The target is a tyrosine-specific protein phosphatase domain-containing protein from the Terrabacteria group, possibly a single domain of it.

Target sequence: MKEIYHDIFIGNERDYYEIQRENNWAVLHCCKHPFHCQFVGYRGNLPSTHPDYALKRIENEMALNLVDMDRFSENYLNFNRDMFTTAFSFLDEYRLQGYKILIHCNQGESRAPTIGLLYIARLGTFEYADFDTSVQKLRKMYPAYMPKRNIFLTVKSLWRDFVQNSAEEVNT

Starting antibody Fv, with its heavy chain (HC) and light chain (LC) each numbered sequentially: VH: QVQLKESGPDLVQPSQTLSLTCTVSGFSVTSSPIHWVRQPPGKGLEWVGTLWSDGKADYNSALKSRLSISRDTSKNQVFLKLSSLETEDTAMYYCTRIEYNEIEGDEKNYWGQGTSVTVSS VL: DIQMTQTTSSLSASLGDRVTFSCRASQDIRKYLNWYQQKPDGTVKLLIFYASSLVSGVPSRFSGSGSGTDYSLTIANLEQEDFATYFCQQFYGGIQTFGSGTKLEIK

Structure prediction before any mutation:
């Protein structure tokens, strides 16, 4: 795993299991399989009317209903905005108590690094105001970064909603 | 379709090194973890180790000092090496995988047929 | 290491019966527990993941429950194919440990 900001780490599924027995962590699982499925208790697809459809929290851990895919759709931008808003509030709760934060997905290459970048950019420094520049900074510190098109364009489209003083407008 | 097939010697001597191969088809060895599990005759299942998608391995603590798990991504193969063999290492050896279908949201657990290994002097 | 205890080595039951298998962890494993079926021919199949989630294609007469250190597998309305050995397996912290297994035998 990689520390991308003070006490904020990105990684893969193995990185989660490595810290799972340690105290003073909060974890964001950026993956439907296996964690959202496990946390809610389902297989296959959950109905969109289910109260835990987007995310489920169990104590210091939250699992997101995210699948790593290439196809981008603007129809999910509001859904993803609401999901990330709730997820980041959860991370803030623990970070402000001095907890270390792990944001992870299965491979640690796509979903988690992209969401992690959005989270640290939201924490409000001018060094992350521009999406494209922020991506280049992430690529330097995390060479494993290989985002799929959906999560990349989703976060690019939502950048202005989360990052104060962003220099880039959201395009649709 | 997805298949896992274990291969290697069926009879080895104590103090030798066991070398097993899991040949994988229908998916890449880099797309999900591969687990090694063994079963001594008349006994239960024992986890041997896991090779993660990033190529890092975790091992059963009792075997760790003698155990190495690696892969050849070009041949789509995972390897198990267990050195300083003891008669207690006699077991059926399996490689296993869980597949997640990201579109359908289904999961499947695949086991190889197993390969029998006897450690006898 | 986390130890998994299945104290009952065998159970006897009749077709149509309801049986419950027990599994205890040496510490809290936070529901990171699976149940496996091994048939007499050696074939192993995952039945339940994460304590209670039924795997695709597994009949609904199988169910799992538990939390903390204590976990159960229940089979309602036993059928001929259910006579097998059942293992619990923890995966908390990425290290796996199996229970010793409980064999279900026909009465």
């Amino acid at each position: 795993m990689k520390e991308i900001y003070h006490d904020i780490f990105i990684g893969n599924e193995r990185d989660y299991y490595e810290i799972q027995r340690e105290n003073n962590w909060a974890v964001l699982h950026c993956c439907k399989h296996p964690f959202h499925c496990q946390f809610v208790g389902y297989r296959g697809n959950l109905p969109s009317t289910h109260p835990d459809y987007a995310l489920k929290r169990i104590e210091n851990e939250m699992a997101l209903n995210l699948v790593d895919m290439d196809r981008f759709s603007e129809n999910y931008l509001n859904f993803n905005r609401d999901m990330f808003t709730t997820a980041f509030s959860f991370l803030d709760e623990y970070r402000l108590q001095g907890y270390k934060i792990l944001i992870h997905c299965n491979q640690g290459e796509s979903r988690a690094p992209t969401i992690g970048l959005l989270y640290i950019a939201r924490l409000g420094t001018f060094e992350y105001a521009d999406f494209d520049t922020s991506v280049q900074k992430l690529r330097k510190m995390y060479p494993a970064y290989m985002p799929k098109r959906n999560i990349f364009l989703t976060v690019k489209s939502l950048w202005r909603d989360f990052v104060q003083n962003s220099a880039e407008e959201v395009n649709t | 379709q997805v298949q896992l097939k274990e291969s290697g010697p069926d009879l080895v001597q104590p103090s030798q090194t066991l070398s097993l191969t899991c040949t994988v088809s229908g998916f890449s060895v880099t797309s999900s973890p591969i687990h090694w599990v063994r079963q001594p005759p008349g006994k239960g299942l024992e986890w041997v180790g896991t090779l993660w998608s990033d190529g890092k391995a975790d091992y059963n603590s009792a075997l760790k000092s003698r155990l190495s798990i690696s892969r050849d991504t070009s041949k789509n193969q995972v390897f198990l090496k267990l050195s300083s063999l003891e008669t207690e290492d006699t077991a059926m050896y399996y490689c296993t995988r869980i597949e997640y279908n990201e579109i359908e949201g289904d999961e499947k657990n695949y086991w190889g047929q197993g390969t029998s290994v006897t450690v006898s002097s | 290491d986390i130890q998994m205890t299945q104290t009952t080595s065998s159970l006897s039951a009749s077709l149509g019966d309801r049986v419950t298998f027990s599994c205890r962890a040496s510490q809290d494993i936070r529901k990171y527990l699976n149940w496996y079926q091994q048939k007499p021919d050696g074939t192993v199949k995952l039945l339940i993941f994460y304590a209670s989630s039924l795997v695709s294609g597994v009949p609904s007469r199988f169910s799992g429950s538990g939390s903390g250190t204590d976990y159960s597998l229940t089979i309602a309305n036993l059928e001929q194919e259910d006579f097998a050995t059942y293992f619990c397996q923890q995966f908390y912290g990425g290290i796996q440990t199996f229970g010793s297994g409980t064999k279900l035998e026909i009465k």

All structures and binding effects described here are inferred by computation, not observed in experiments.

The first mutant changes the starting template by HC S53L, in CDR-H2, where the serine grazes target Gln107. Against this target, the change is predicted to be strongly unfavorable. No reliable pose emerges, so the cause is uncertain, but a bulky leucine may not fit beside this polar residue.

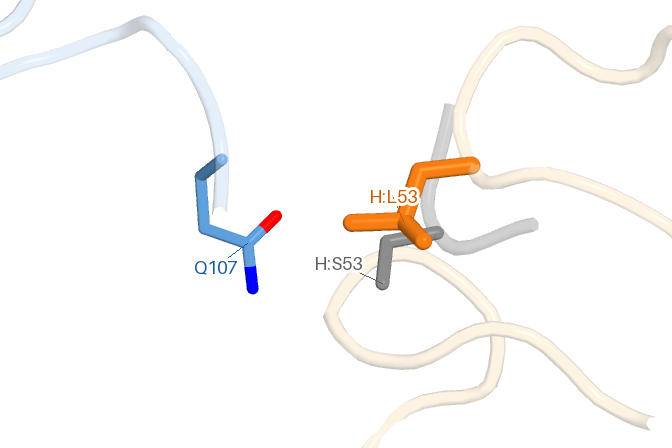
HC S53L laid onto the template's pose near target Gln107, with the old side chain gray, the new one orange and target residues blue. These views use one predicted model apiece and draw its polar contacts as dashes; the discussion ignores those that don't recur across predictions.

LC Y92T replaces a CDR-L3 tyrosine that lies against target Gln20 and Arg21 and hydrogen-bonds to Arg21 through its backbone. The short version: much worse predicted binding. The mutant has no dependable pose. Threonine probably cannot cover the long target side chains as the tyrosine ring does.

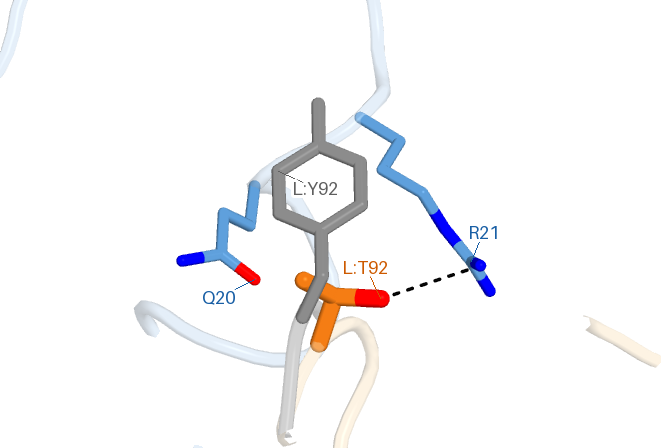
LC Y92T with target Gln20 and Arg21.

LC Y92P alters the same tyrosine, together with HC E102Y in CDR-H3, where the glutamate rests on target Val67. What happens to predicted binding is that it falls sharply. The complex cannot be modelled with confidence. Proline removes the ring and constrains the backbone, which could be enough, though HC E102Y may contribute.

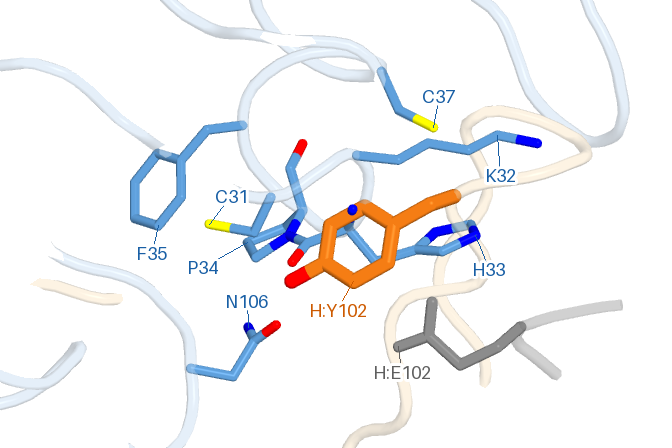
HC E102Y laid onto the template's pose near target Cys31 to Phe35, Cys37 and Asn106.

HC D54E and HC D58Y change CDR-H2 aspartates: Asp54 hydrogen-bonds to target Asn12, and Asp58 forms a salt bridge with target Arg14. The pair is computed to be highly unfavorable. No convincing pose is found. A longer acid at 54 might misplace its carboxylate, while tyrosine at 58 trades charge for bulk.

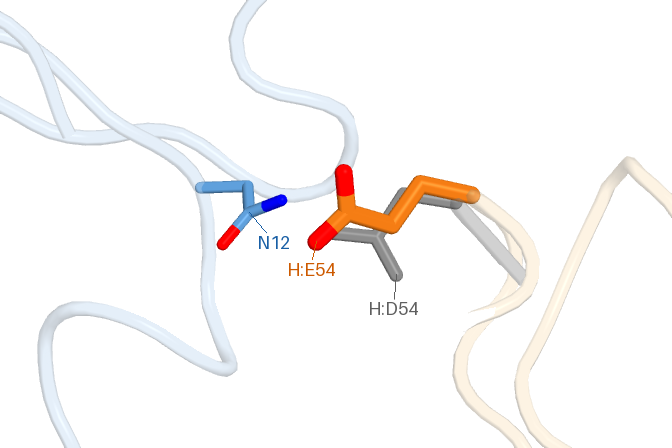
HC D54E laid onto the template's pose near target Asn12.

HC D58S also removes the acid paired with target Arg14, and comes with HC I103E, at a CDR-H3 isoleucine that brushes target Asn45. In short, binding is expected to be better, and this mutant becomes the template. HC Ser58 makes no lasting contact and HC Glu103 still only brushes Asn45, but HC Asp54 now forms a salt bridge with Arg14. That handover may explain why Asp58 can be spared, although neither change can be credited alone.

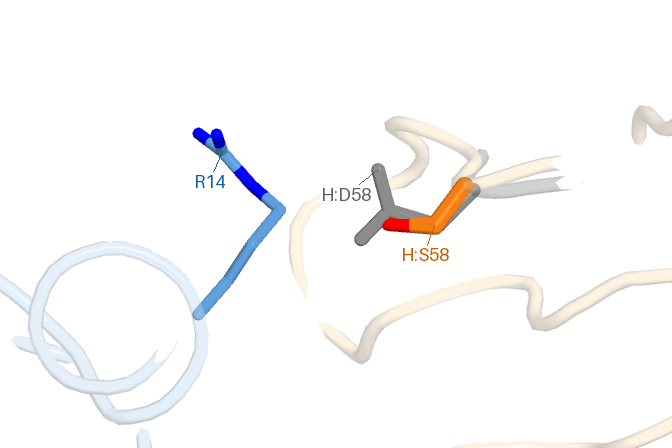
HC D58S with target Arg14.

HC W52D replaces a CDR-H2 tryptophan lying on target Arg14 and Tyr17, while HC D54W replaces the aspartate that engages target Asn12 and Arg14. Predicted binding stays about level, and the template is kept. The antibody, however, adopts a different pose. HC Asp52 hydrogen-bonds to target Tyr94 near the like-charged Glu93, and HC Trp54 rests on target Arg57, Ile58 and Glu59. The tie therefore does not show that the original site tolerates these changes.

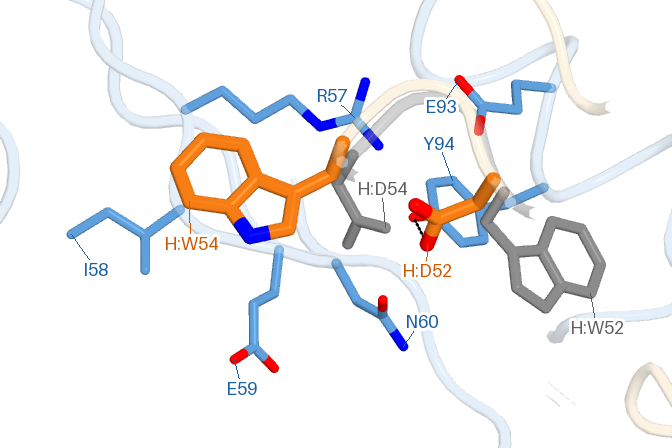
HC W52D and D54W, with the old binder laid onto the new pose, near target Arg57 to Asn60, Glu93 and Tyr94.

HC Y100S removes a CDR-H3 ring that sits on target His33 and Pro34, and LC R30N removes a CDR-L1 salt bridge to target Glu61. The modelled effect is roughly neutral, so the template stands. Neither new residue holds a steady contact. HC Glu102 also leaves target Val67, HC Gly105 loses its backbone bond to target Gly44, and LC Phe49 leaves Pro34. These contacts may be dispensable, but they do not explain why the loss costs so little.

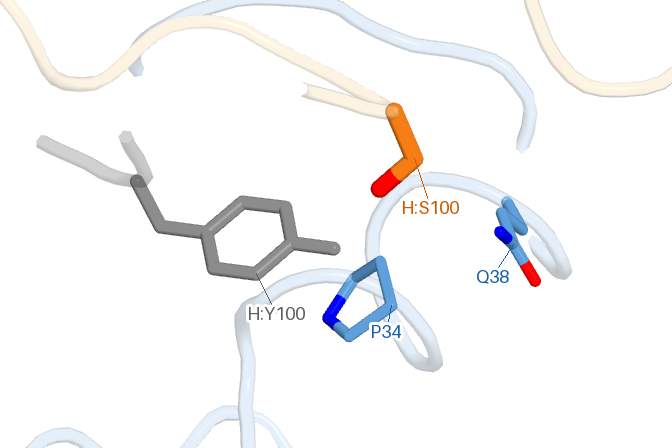
HC Y100S, with the old binder laid onto the new pose, near target Pro34 and Gln38.

LC R30Y replaces the arginine paired with target Glu61, and LC Y92H replaces the tyrosine on target Gln20 and Arg21, which in this template also hydrogen-bonds to the Gln20 backbone. Put briefly, binding is predicted to be much weaker. No trustworthy pose results. Since the previous mutant tolerates losing the Glu61 salt bridge, suspicion falls on the histidine or the added bulk at 30.

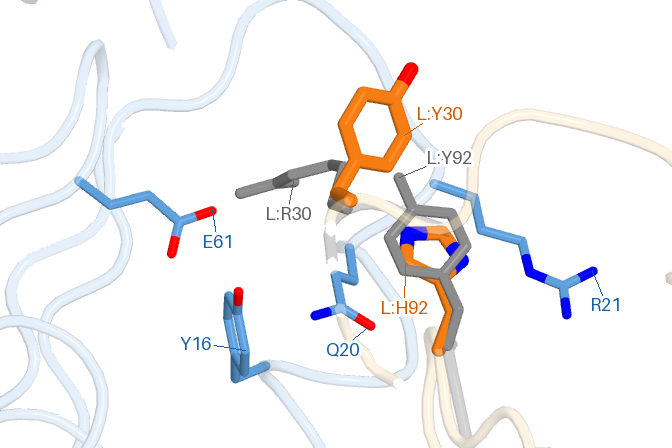
LC Y92H and R30Y laid onto the template's pose near target Tyr16, Gln20, Arg21 and Glu61.

HC S31L changes a CDR-H1 serine that grazes target Gln107, and HC Y100F removes the hydroxyl from the ring on target His33 and Pro34. Computed binding goes down steeply. HC Leu31 makes a backbone hydrogen bond to Gln107, and HC Phe100 keeps Pro34 but loses His33. These modest differences do not account for so large a drop.

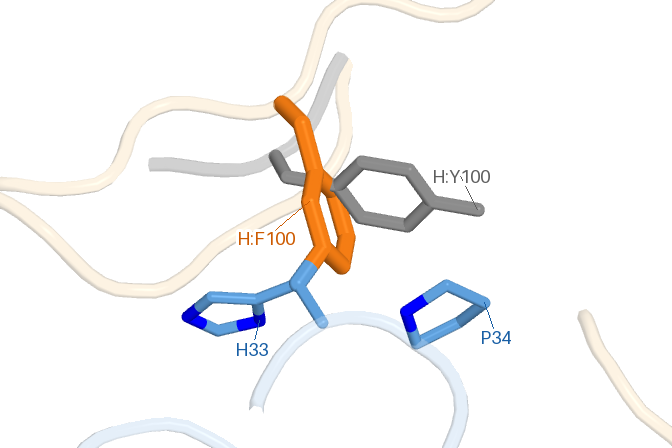
HC Y100F with target His33 and Pro34.

LC Y92H is next made alone, replacing the tyrosine on target Gln20 and Arg21. It is predicted to be very unfavorable. Again the pose is unresolved, so this change suffices without LC R30Y. Histidine is aromatic, but probably lacks the surface and hydrogen-bonding reach of tyrosine, a shortfall shared by threonine and proline.

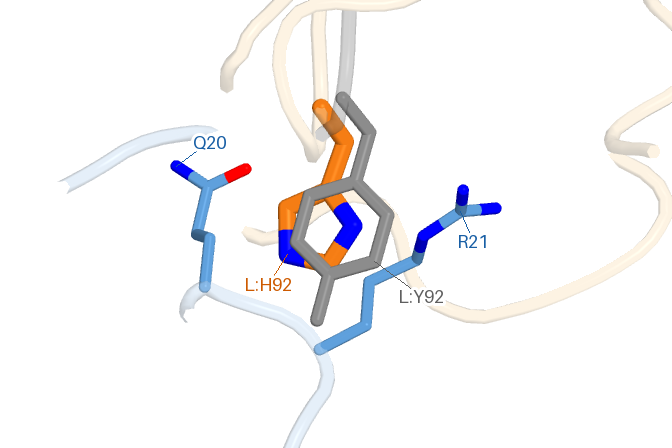
LC Y92H with target Gln20 and Arg21.

HC Y100N removes the ring on target His33 and Pro34, while LC G93Y replaces a CDR-L3 glycine whose backbone hydrogen-bonds to target Gln20. In brief, the prediction is far poorer binding. The model settles on no clear pose. Glycine permits close approach and unusual backbone angles, which tyrosine may prevent, though the changes cannot be separated.

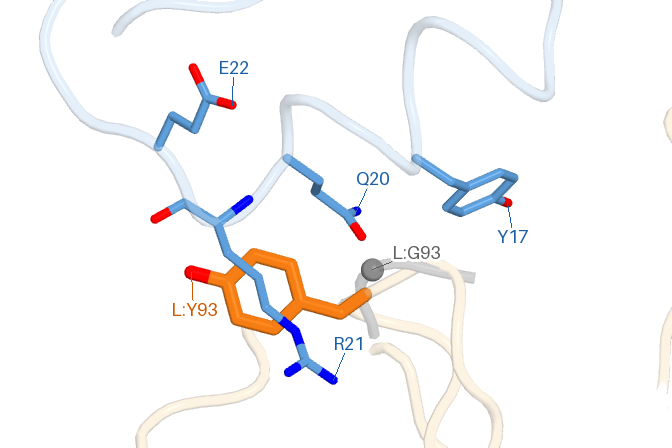
LC G93Y laid onto the template's pose near target Tyr17, Gln20, Arg21 and Glu22.

HC Y100R and LC G93N revisit the same tyrosine and glycine, with their contacts to target His33, Pro34 and Gln20. Binding is expected to drop greatly. Yet HC Arg100 keeps the tyrosine's partners and adds a salt bridge to target Glu13, while LC Asn93 keeps the backbone bond and touches target Arg21. LC Tyr32 gains packing on target Tyr16, but HC Glu102, LC Ile2 and LC Phe49 lose target Val67, Arg21 and Pro34, respectively. The new contacts may come at the expense of the surrounding fit.

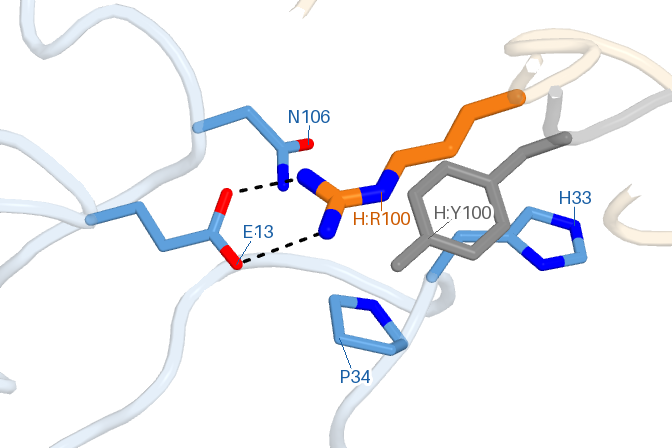
HC Y100R with target Glu13, His33, Pro34 and Asn106.

LC Y50E replaces a CDR-L2 tyrosine lying on target Gln38, and LC G94D a CDR-L3 glycine that skims target Tyr17 and Gln20. The combination is computed to be unfavorable. LC Glu50 stays on Gln38 and hydrogen-bonds to it, while LC Asp94 presses on Tyr17 and the like-charged target Glu18. Repulsion is a plausible cause, as is lost packing: LC Tyr32 leaves Tyr17, and LC Phe49 leaves Gln38.

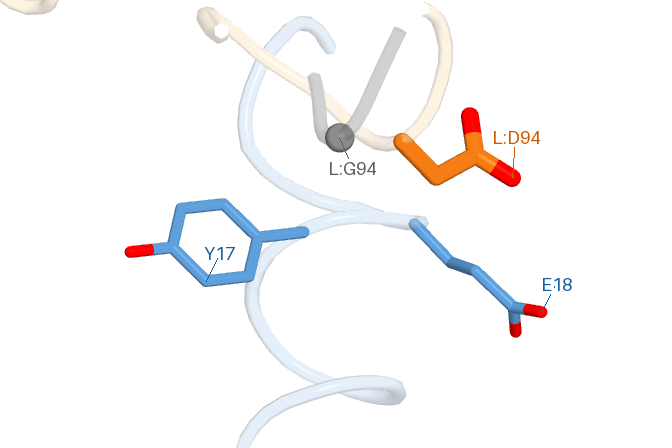
LC G94D with target Tyr17 and Glu18.

HC D54E lengthens the acid that engages target Asn12 and Arg14, and LC G93A adds a methyl group to the glycine bonded to target Gln20. The short version is that modelled binding is much worse. No pose is well supported. Both changes are chemically mild, which suggests that at least one of these positions demands exact geometry.

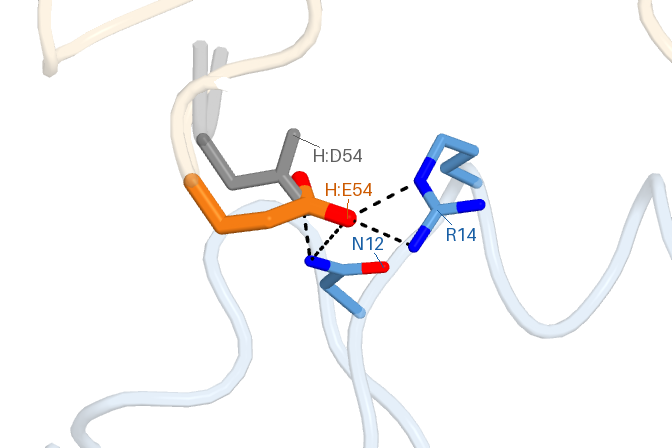
HC D54E with target Asn12 and Arg14.

HC E99D shortens a CDR-H3 acid with no lasting target contact, and LC F91Y adds a hydroxyl to the CDR-L3 ring on target Tyr17. Predicted binding goes up greatly, and the mutant becomes the template. HC Asp99 still has no steady partner, LC Tyr91 stays on Tyr17, and LC Phe49 leaves target Pro34. The contacts do not explain the gain, which might reflect better-supported loops and could come from either change.

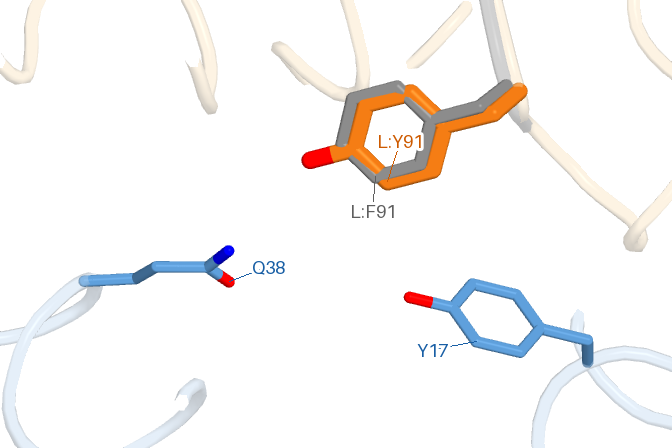
LC F91Y with target Tyr17 and Gln38.

HC P33R replaces a CDR-H1 proline that makes no steady contact with the target. The change is predicted to be favorable and is carried into the template. HC Arg33 forms a salt bridge with target Glu13, the likely source of the gain. Unlike HC Y100R, it reaches this acid from a previously unused position.

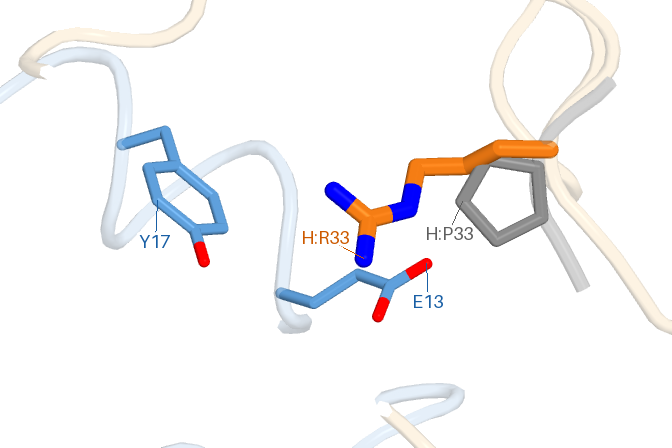
HC P33R with target Glu13 and Tyr17.

LC G93I replaces the glycine bonded to target Gln20, and LC I95Y a CDR-L3 isoleucine that grazes target Arg21. In short, binding is expected to be far worse. The pose shifts: LC Ile93 loses the backbone bond, and LC Tyr95 settles on Arg21. LC Asp1 gains a salt bridge to Arg21, but LC Ile2 leaves it. LC Tyr32 trades its hydrogen bond to target Tyr16 for contacts with target Gln38, and HC Asp54 loses packing on target Arg14. Added bulk in CDR-L3 probably pushes the antibody out of place.

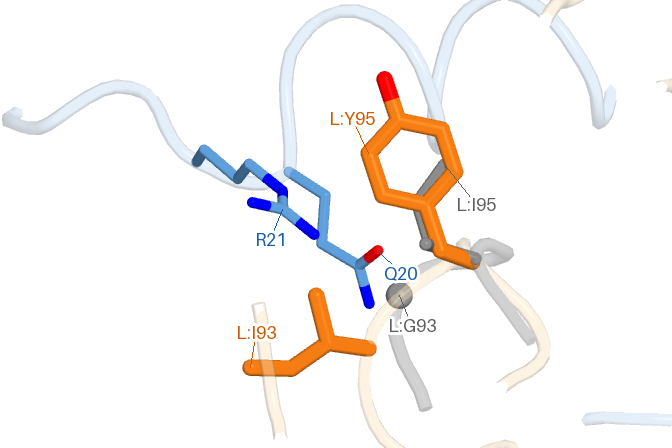
LC G93I and I95Y, with the old binder laid onto the new pose, near target Gln20 and Arg21.

The best design carries HC P33R, D58S, E99D and I103E, plus LC F91Y. It has a confidently modelled interface and is predicted to bind far better than the starting antibody.

Final sequence: VH: QVQLKESGPDLVQPSQTLSLTCTVSGFSVTSSRIHWVRQPPGKGLEWVGTLWSDGKASYNSALKSRLSISRDTSKNQVFLKLSSLETEDTAMYYCTRIDYNEEEGDEKNYWGQGTSVTVSS VL: DIQMTQTTSSLSASLGDRVTFSCRASQDIRKYLNWYQQKPDGTVKLLIFYASSLVSGVPSRFSGSGSGTDYSLTIANLEQEDFATYFCQQYYGGIQTFGSGTKLEIK

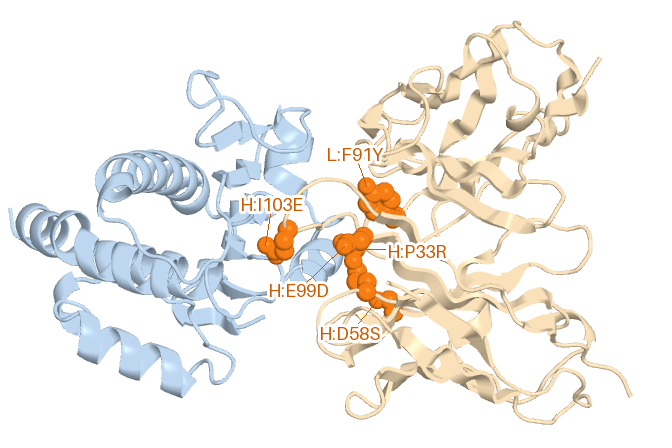
The final complex, with the target pale blue, the binder pale orange and side chains that differ from the start as orange spheres.

The predictions favor a binder centered on the target helix running from Glu13 to Gln20 and the loop residues flanking it. The polar end suits complementary charges: arginine at HC 33 for target Glu13, and a short acid at HC 54 for target Asn12 and Arg14. Further along, aromatic rings cover the target. HC Trp52 and LC Tyr32 and Tyr91 meet Tyr17, while LC Tyr92 lies on Gln20 and Arg21. At the edges, the favored design keeps a small, polar HC Ser53 hydrogen-bonded to target Gln107 and LC Tyr50 on target Gln38. It pairs HC Asp99 with LC Tyr91, although their separate contributions are unknown.

The predictions most clearly discourage replacing LC Tyr92 or putting leucine at HC 53. They also argue against any side chain at LC 93, glutamate at HC 54 and an acid facing target Glu18, though each appears only alongside another change. Added contacts appear to help when they leave the existing fit intact.